User: A phenylalanine sits on a helix of my target, a DUF1844 domain-containing protein, near a loop bearing methionine and prolines. What does this site want from a nanobody?

Target: MSDEQTNPQTSAEEAFEMPIPPPSFEFLTLSIKTQAEVHMGLLHFGEEKDRPAPDERLSRHTIDMLAMLQEKTKGNLTLEEQRLIDNSLTELRFRFVQVFSGSKSS

Starting nanobody: EVQLVESGGGLVQPGRSLTLSCAASGFSVSIYAMGWYRQAPGKQRELVAAIYGDVTKWIDSVRGRFTISRDNAKNSIYLQMNSLRPEDTALYYCARLVLLFNGKVMGAYWGQGTQVTVSS

Folding the sequences together gives this model.
Amino acid sequence: MSDEQTNPQTSAEEAFEMPIPPPSFEFLTLSIKTQAEVHMGLLHFGEEKDRPAPDERLSRHTIDMLAMLQEKTKGNLTLEEQRLIDNSLTELRFRFVQVFSGSKSS
Amino acid sequence: EVQLVESGGGLVQPGRSLTLSCAASGFSVSIYAMGWYRQAPGKQRELVAAIYGDVTKWIDSVRGRFTISRDNAKNSIYLQMNSLRPEDTALYYCARLVLLFNGKVMGAYWGQGTQVTVSS
Repeated sequence: MSDEQTNPQTSAEEAFEMPIPPPSFEFLTLSIKTQAEVHMGLLHFGEEKDRPAPDERLSRHTIDMLAMLQEKTKGNLTLEEQRLIDNSLTELRFRFVQVFSGSKSS
Repeated sequence: EVQLVESGGGLVQPGRSLTLSCAASGFSVSIYAMGWYRQAPGKQRELVAAIYGDVTKWIDSVRGRFTISRDNAKNSIYLQMNSLRPEDTALYYCARLVLLFNGKVMGAYWGQGTQVTVSS
């Protein structure tokens, strides 16, 4: 699993590391949301010339993983946690259609 | 819509203090890792301080001089800068950070920046 890089070559700045963050539902949810946004081309870290093309298959897969997390945690979340994952999925699904609808209609 | 609005920059003499503020909207600062980047003329942008939950971190060159803090009620973060030096002259950006599980910063979403100039 760990394809971890200690390489400080990220985006030409010096390496900066927080202590390992404590586990939380919020951190996990936001990590998955961010992966989906990157796969959809909505977020890019680093130089613009290195931005990958949006990947519909990975975007859908990542959104579906978050949806699975939402279902498996149903009834076991705080109000804030539930709001976060619900809002995240609503936003991601809306943006998915925006990003990929042109590809399908053409 | 995510917005980050920095303020509090200005011209100050070496050895003085300055507090930068960042008002966030469109998300809660309480659940994201947040930080301050700076970019001096002709230099790379660098992350100088970060906060996530109750944990803070800073780069060595600002150790003991800069403090990052968060006010959840105002949805804001701050950078208290003490004992300012000419090399702290830079455009300072508030940022929402993306952390990997190992604590490395993968990237950030940042605002327009506020200029800090330290000059005798």

Reply: The structures and every shift in binding here are computed, not measured. Numbering runs sequentially along each chain, with no antibody scheme.

That phenylalanine, target Phe27, meets binder Tyr52 in the CDR2 loop and Leu99 and Phe101 in CDR3. CDR2 also lies along the target loop from Phe16 to Pro21, while CDR1 covers target Leu30 and Leu84. This nanobody is our working design until a variant ranks higher.

User: Does Ile51Phe/Lys104Tyr weaken binding?

Reply: Yes, it is predicted to. Binder Ile51 only grazes target Met18, and Lys104 rests against target Glu17. With two aromatic replacements, no reliable pose emerges. Losing a positive charge beside glutamate may matter, but neither change is tested alone.

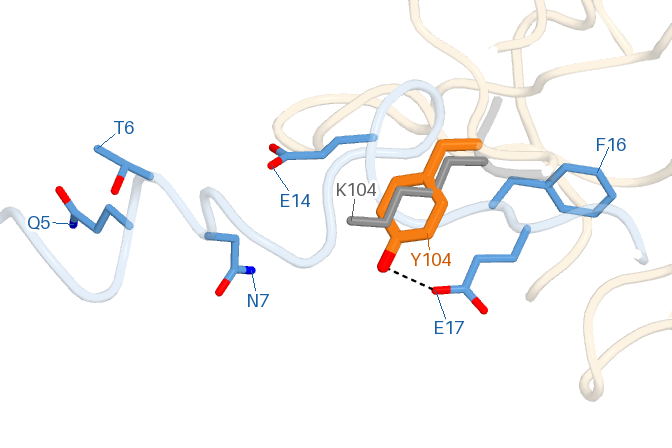
Lys104Tyr near target Phe16 and Glu17, with the old side chain gray, the new one orange and target residues blue. These views use one predicted model apiece and draw its polar contacts as dashes; the description keeps to bonds found in a majority of the models.

User: Can you tell me whether Ile31Arg/Asn102Asp improves or worsens binding?

Reply: It worsens predicted binding. Binder Ile31 in CDR1 sits against target Leu30 and Leu84, while Asn102 in CDR3 brushes target Met18 and Ile20. Both changes put charge near hydrophobic residues, a plausible cost, though the variant's placement is uncertain.

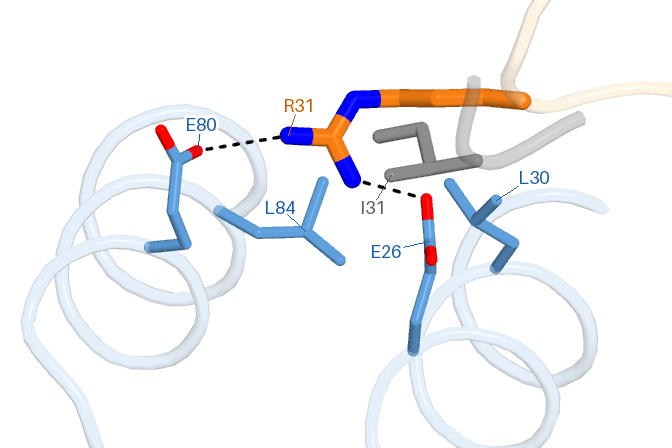
Ile31Arg near target Glu26, Leu30 and Leu84.

User: Is Phe101Ser/Lys104Ser better, worse or the same as the working design?

Reply: Worse, by prediction. In CDR3, Phe101 lies against target Phe27 and Ser31, and Lys104 against target Glu17. Short serines probably cannot fill those spaces, but there is no dependable structure to check.

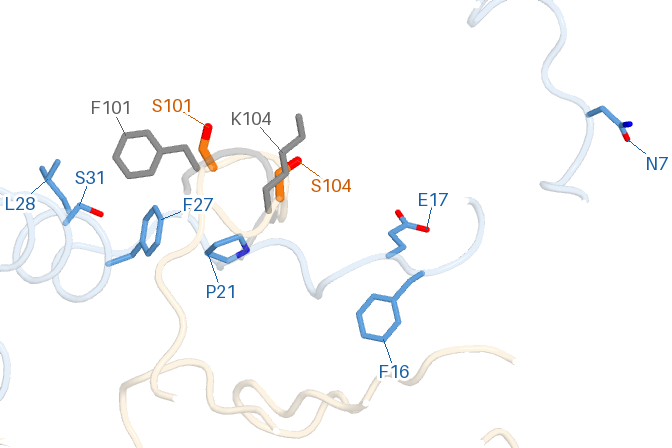
Phe101Ser/Lys104Ser with target Glu17, Phe27 and Ser31.

User: Leu100Tyr/Lys104Asp would impair recognition of the target. True?

Reply: True, recognition is predicted to suffer. Binder Leu100 has only glancing contact with target Pro21 and Phe27. Aspartate at 104 might repel target Glu17, the lysine's partner, although the new pose is unresolved and the tyrosine could also contribute.

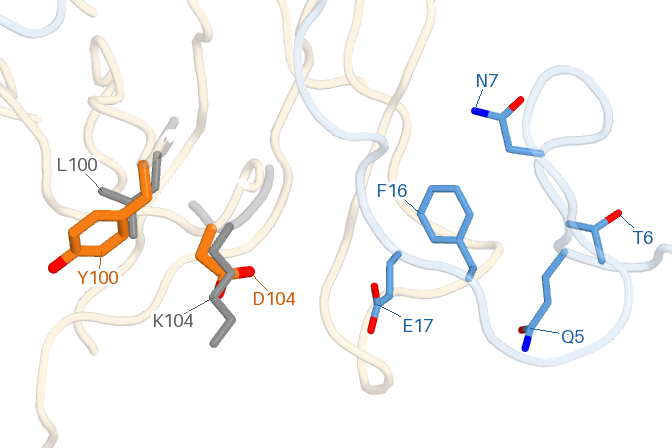
Leu100Tyr/Lys104Asp with target Phe16 and Glu17.

User: Assume Tyr52Ala/Ile59Val is introduced. Is binding predicted to drop?

Reply: Yes, it is predicted to drop. In CDR2, Tyr52 covers target Pro21 and Phe27, and Ile59 meets target Phe16. The variant finds no convincing fit, perhaps because both changes remove hydrophobic surface.

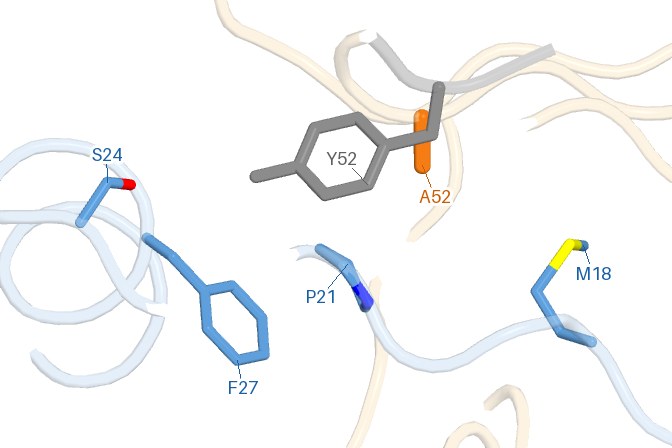
Tyr52Ala near target Pro21 and Phe27.

User: Is Ile31Arg alone an upgrade?

Reply: No, a predicted downgrade, with no trustworthy pose. Target Leu30 and Leu84 apparently suit isoleucine better than a charged side chain. This change could account for the second round's loss without any effect from Asn102Asp.

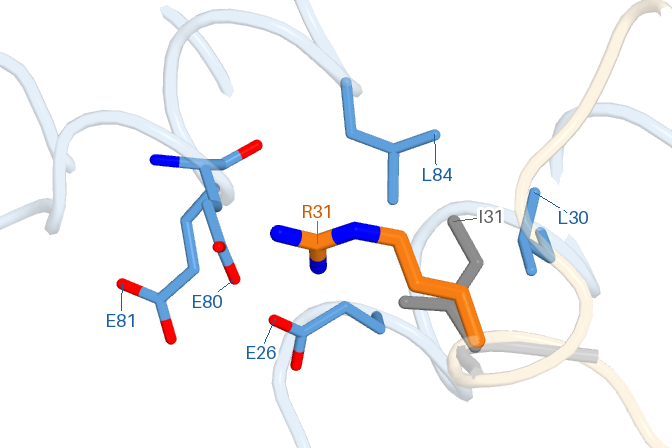
Ile31Arg laid onto the working design's pose, near target Leu30 and Leu84.

User: Does Lys57Glu/Leu100Lys weaken binding?

Reply: No, predicted binding looks about the same, so the working design stays. Binder Lys57 touches target Phe16 and hydrogen-bonds to the Glu17 backbone. Glutamate loses that bond but lies against target Phe16, Met18 and Pro19, possibly an even trade. Binder position 100 stays marginal, and Phe101 loses contact with target Ser31.

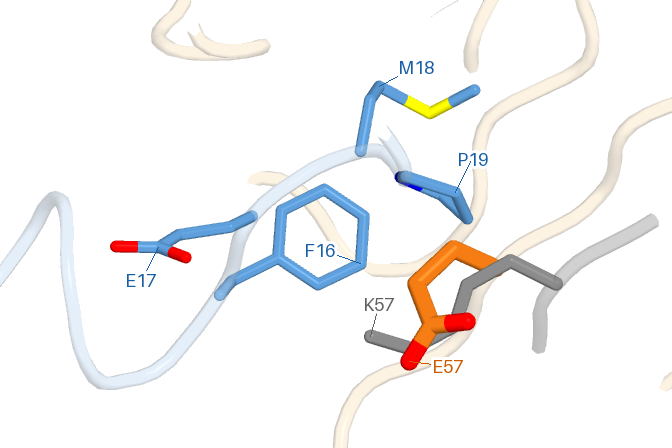
Lys57Glu beside target Phe16, Glu17, Met18 and Pro19.

User: Does Ala50Arg/Val55Leu improve or worsen binding?

Reply: It greatly worsens predicted binding. In CDR2, Ala50 sits against target Phe16, and Val55 against target Met18 and Pro19. Larger side chains, especially arginine, may crowd this loop, though the variant cannot be placed with confidence.

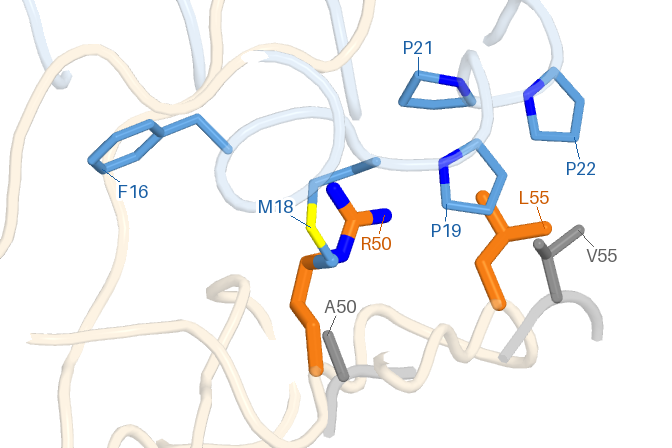
Ala50Arg/Val55Leu with target Phe16, Met18 and Pro19.

User: Is Val98Gly/Gly107Ser better, worse or the same?

Reply: Better in the prediction, and it becomes the working design. In CDR3, Val98 presses on target Thr34 and Phe45, whereas glycine only skims Thr34 and Leu43. Binder position 107 trades a faint contact with target Phe45 for faint ones with Leu42 and Leu43.

The pose shifts, and binder Tyr52 takes over from Ile31 against target Leu30. Binder Arg96 gains a salt bridge to target Glu91, though it also nears the positive Lys33. Removing valine may let the nanobody settle differently, but this round cannot separate the two changes.

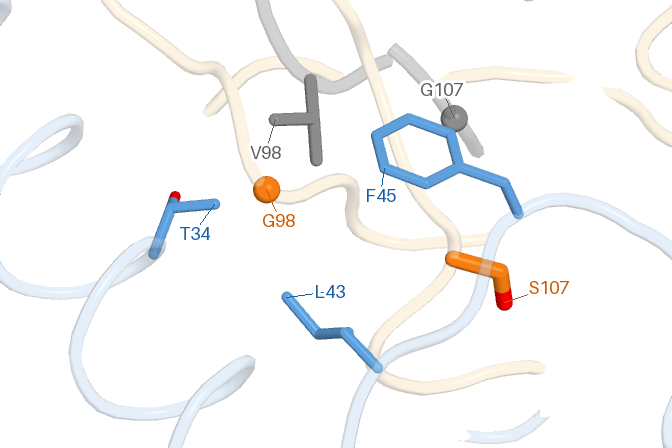
Val98Gly/Gly107Ser near target Thr34, Leu43 and Phe45.

User: Leu99Asp would impair recognition. True?

Reply: True, and the predicted loss is large. Binder Leu99 nestles against target Met18 and Phe27, and its backbone hydrogen-bonds to target Ser31 and Thr34. Aspartate yields no credible pose, probably because burying a charge in that hydrophobic spot is costly.

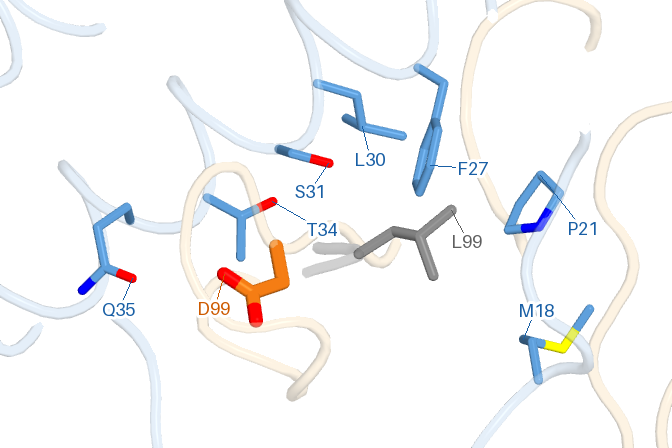
Leu99Asp laid onto the working design's pose, near target Met18, Phe27, Ser31 and Thr34.

User: Suppose Tyr32Trp/Ile51Leu is introduced. Is binding predicted to drop?

Reply: Yes, it is expected to fall. Binder Tyr32 contacts target Leu30 and Leu84 and hydrogen-bonds to Lys33. Tryptophan touches all three but loses the bond. That seems the likelier cause, since either residue at binder position 51 hardly reaches target Met18.

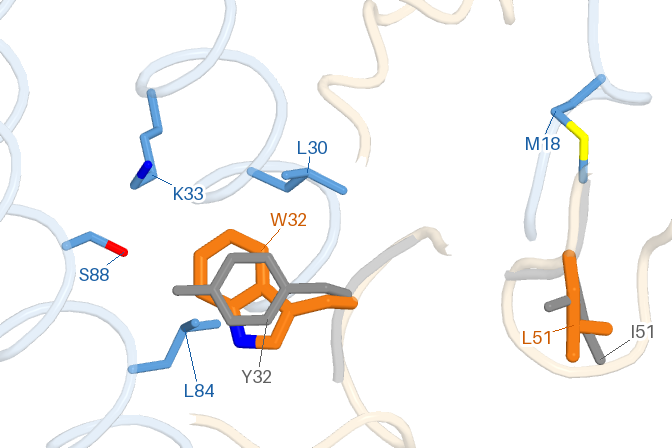
Tyr32Trp/Ile51Leu with target Met18, Leu30, Lys33 and Leu84.

User: Is Tyr32Thr/Tyr109Ser an upgrade?

Reply: No, a steep predicted downgrade, with the pose left uncertain. Binder Tyr32 bonds to target Lys33, and Tyr109 in CDR3 to target Glu91. Threonine and serine keep hydroxyl groups but presumably lack the reach and packing surface of the rings.

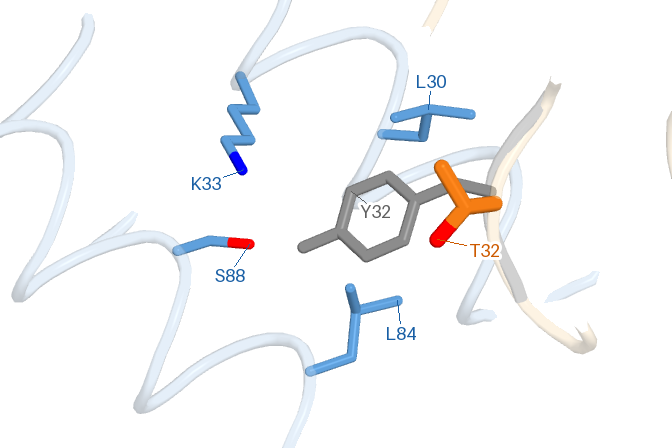
Tyr32Thr laid onto the working design's pose, near target Leu30, Lys33 and Leu84.

User: Does Asn102Ser/Ser107Gly weaken binding?

Reply: No, it strengthens predicted binding and is carried forward, restoring the original glycine at 107. Both CDR3 positions touch the target only lightly before and after. Binder Lys57 gains contact with target Pro19, but target Ser31 loses its bond to binder Leu99, and target Glu17 and Leu43 lose packing from binder Lys104 and Ala108. These contacts do not explain the gain.

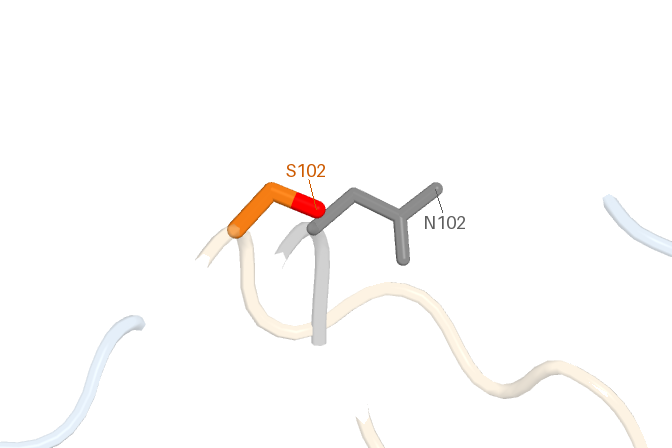
Asn102Ser, with no target residue close enough to draw.

User: Can you tell me whether Ile31Tyr improves or worsens binding?

Reply: Neither; it looks neutral in the prediction, and isoleucine stays. Both side chains lean on target Leu84, suggesting that an uncharged ring can supply the same packing.

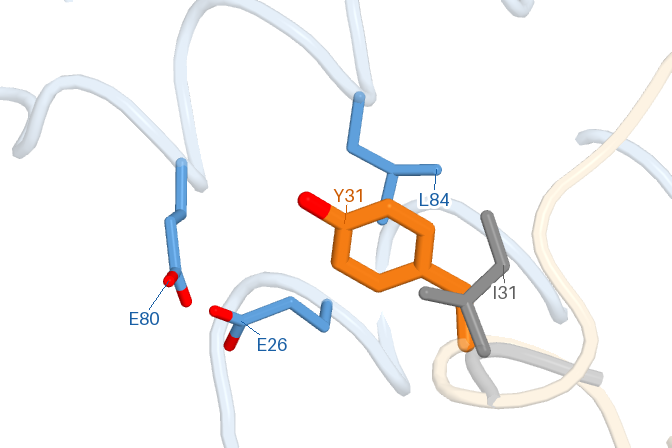
Ile31Tyr near target Glu26, Glu80 and Leu84.

User: Is Ile31Leu/Gly98Ala better, worse or the same as the working design?

Reply: Far worse, as modelled. Leucine at binder position 31 loosens the contact with target Leu84, while Ala98 presses on target Thr34. The pose moves: binder Leu99 loses target Phe27 and its backbone bond to Thr34, and binder Lys57 leaves target Pro19. The added methyl may displace CDR3, though either change could contribute.

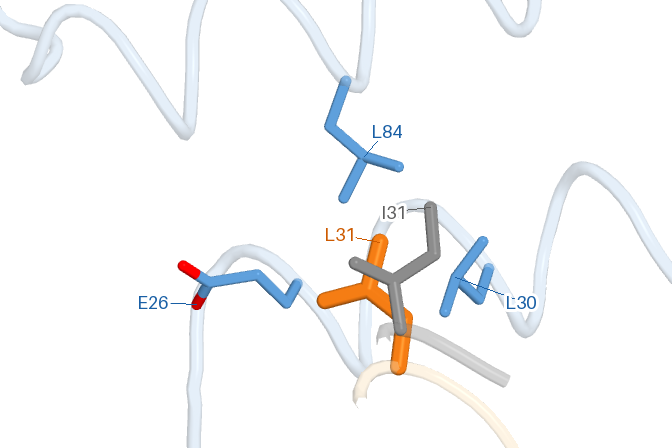
Ile31Leu near target Glu26, Leu30 and Leu84.

User: Val55Ala would impair recognition. True?

Reply: Not true; predicted recognition stays about steady, and valine is retained. Binder Val55 meets target Met18 and Pro19, whereas alanine keeps only Pro19, which binder Lys57 no longer touches. The lost packing appears dispensable.

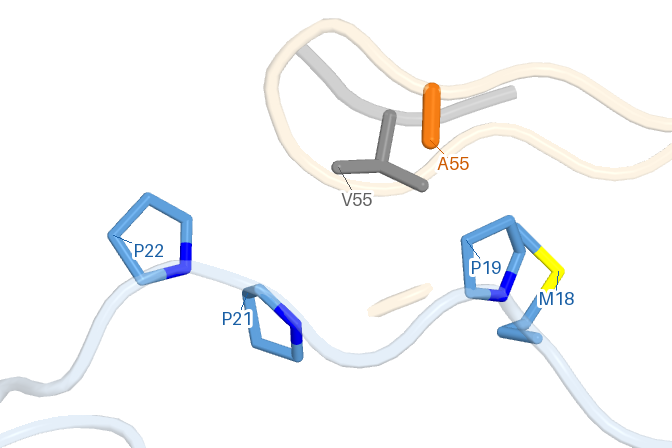
Val55Ala beside target Met18 and Pro19.

User: Assume Tyr52Met is introduced. Is binding predicted to drop?

Reply: Yes, it is predicted to drop. Binder Tyr52 spans target Pro21 and Phe27, but methionine holds only Pro21, and binder Lys57 loses target Pro19. New contacts from binder Leu100, Lys104 and Val105 do not make up the difference. As the earlier alanine variant also suggests, target Phe27 seems to favor a ring here.

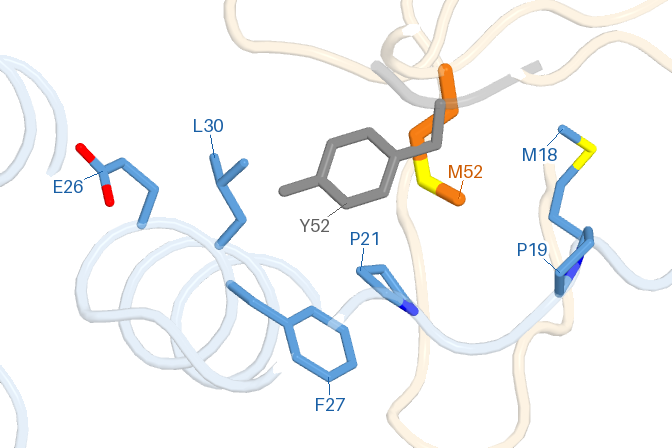
Tyr52Met near target Pro21, Phe27 and Leu30.

User: Is Gly98Ala alone an upgrade?

Reply: No, a predicted downgrade. Alanine packs against target Thr34 and Leu43, which glycine scarcely touches, so more contact need not help. Taken with the valine result, this suggests that CDR3 needs glycine's small size or backbone freedom here. The loss is milder than with Ile31Leu/Gly98Ala, implying that the leucine adds to the cost in that pair.

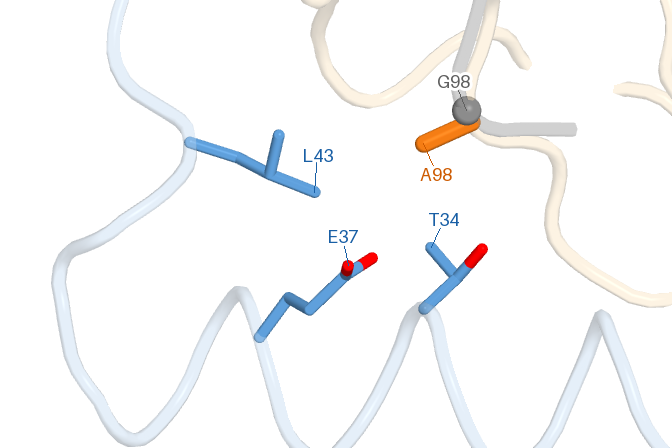
Gly98Ala near target Thr34, Glu37 and Leu43.

User: Does Leu100Gly weaken binding?

Reply: No, it is predicted to strengthen it, and the change is kept. Binder Leu100 brushes target Phe27, Ser31, Thr34 and Gln35, and glycine only the first two. Binder Lys57 loses target Pro19, and binder Leu99 its backbone bond to target Thr34. The contacts do not account for the improvement; a less strained CDR3 is one possibility.

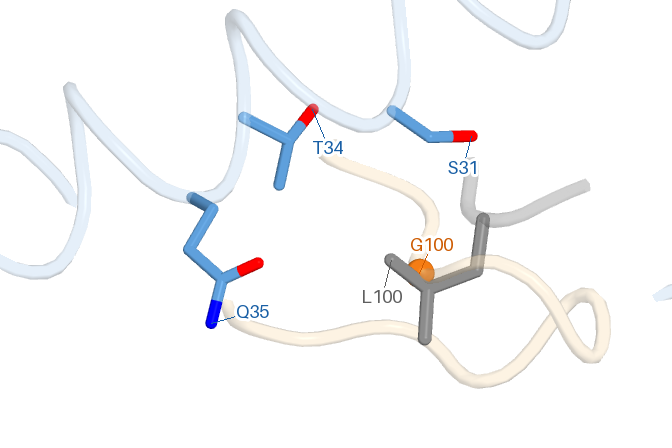
Leu100Gly near target Ser31, Thr34 and Gln35.

User: Which design ranks best overall?

Reply: The one carrying Val98Gly/Leu100Gly/Asn102Ser, whose predicted binding is far better than the start's and whose interface is modelled with confidence.

Its sequence: EVQLVESGGGLVQPGRSLTLSCAASGFSVSIYAMGWYRQAPGKQRELVAAIYGDVTKWIDSVRGRFTISRDNAKNSIYLQMNSLRPEDTALYYCARLGLGFSGKVMGAYWGQGTQVTVSS

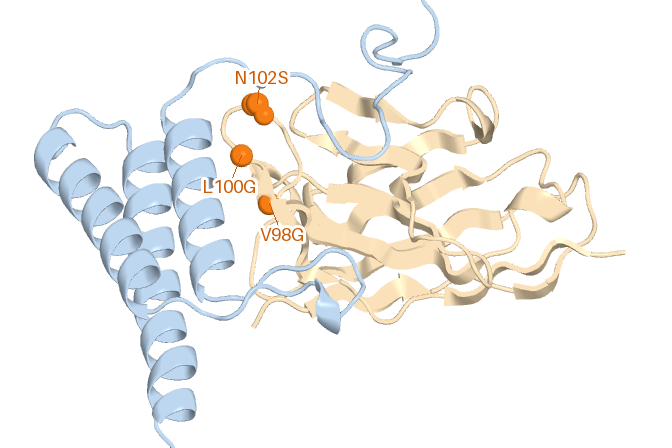
The whole final complex, target pale blue and binder pale orange, with Val98Gly/Leu100Gly/Asn102Ser marked by orange spheres.

User: So what does this target want from a binder?

Reply: The predictions favor hydrophobic cover for target Phe27, from an aromatic ring at binder position 52, which also meets target Pro21, and a leucine at 99, which also meets target Met18. They favor tyrosine at 32, combining packing on target Leu30 with a hydrogen bond to Lys33. Binder Phe101 and Tyr109 look worth keeping, though each is changed only in a pair.

In the best model, binder Arg96 and Tyr109 engage target Glu37, while binder Gly103, Val105 and Ala108 pair backbone to backbone with target Met18, Phe16 and His44. Alongside these contacts, the predictions favor small CDR3 residues: glycine at 98 and 100, and serine at 102 together with glycine at 107. Binder position 31 tolerates tyrosine, and 55 tolerates alanine.

They disfavor arginine at 31, aspartate at 99, losing the ring at 52 and even a methyl at 98. On paired evidence alone, they also disfavor added bulk at 50 and 55 and shortening the tyrosines at 32 and 109.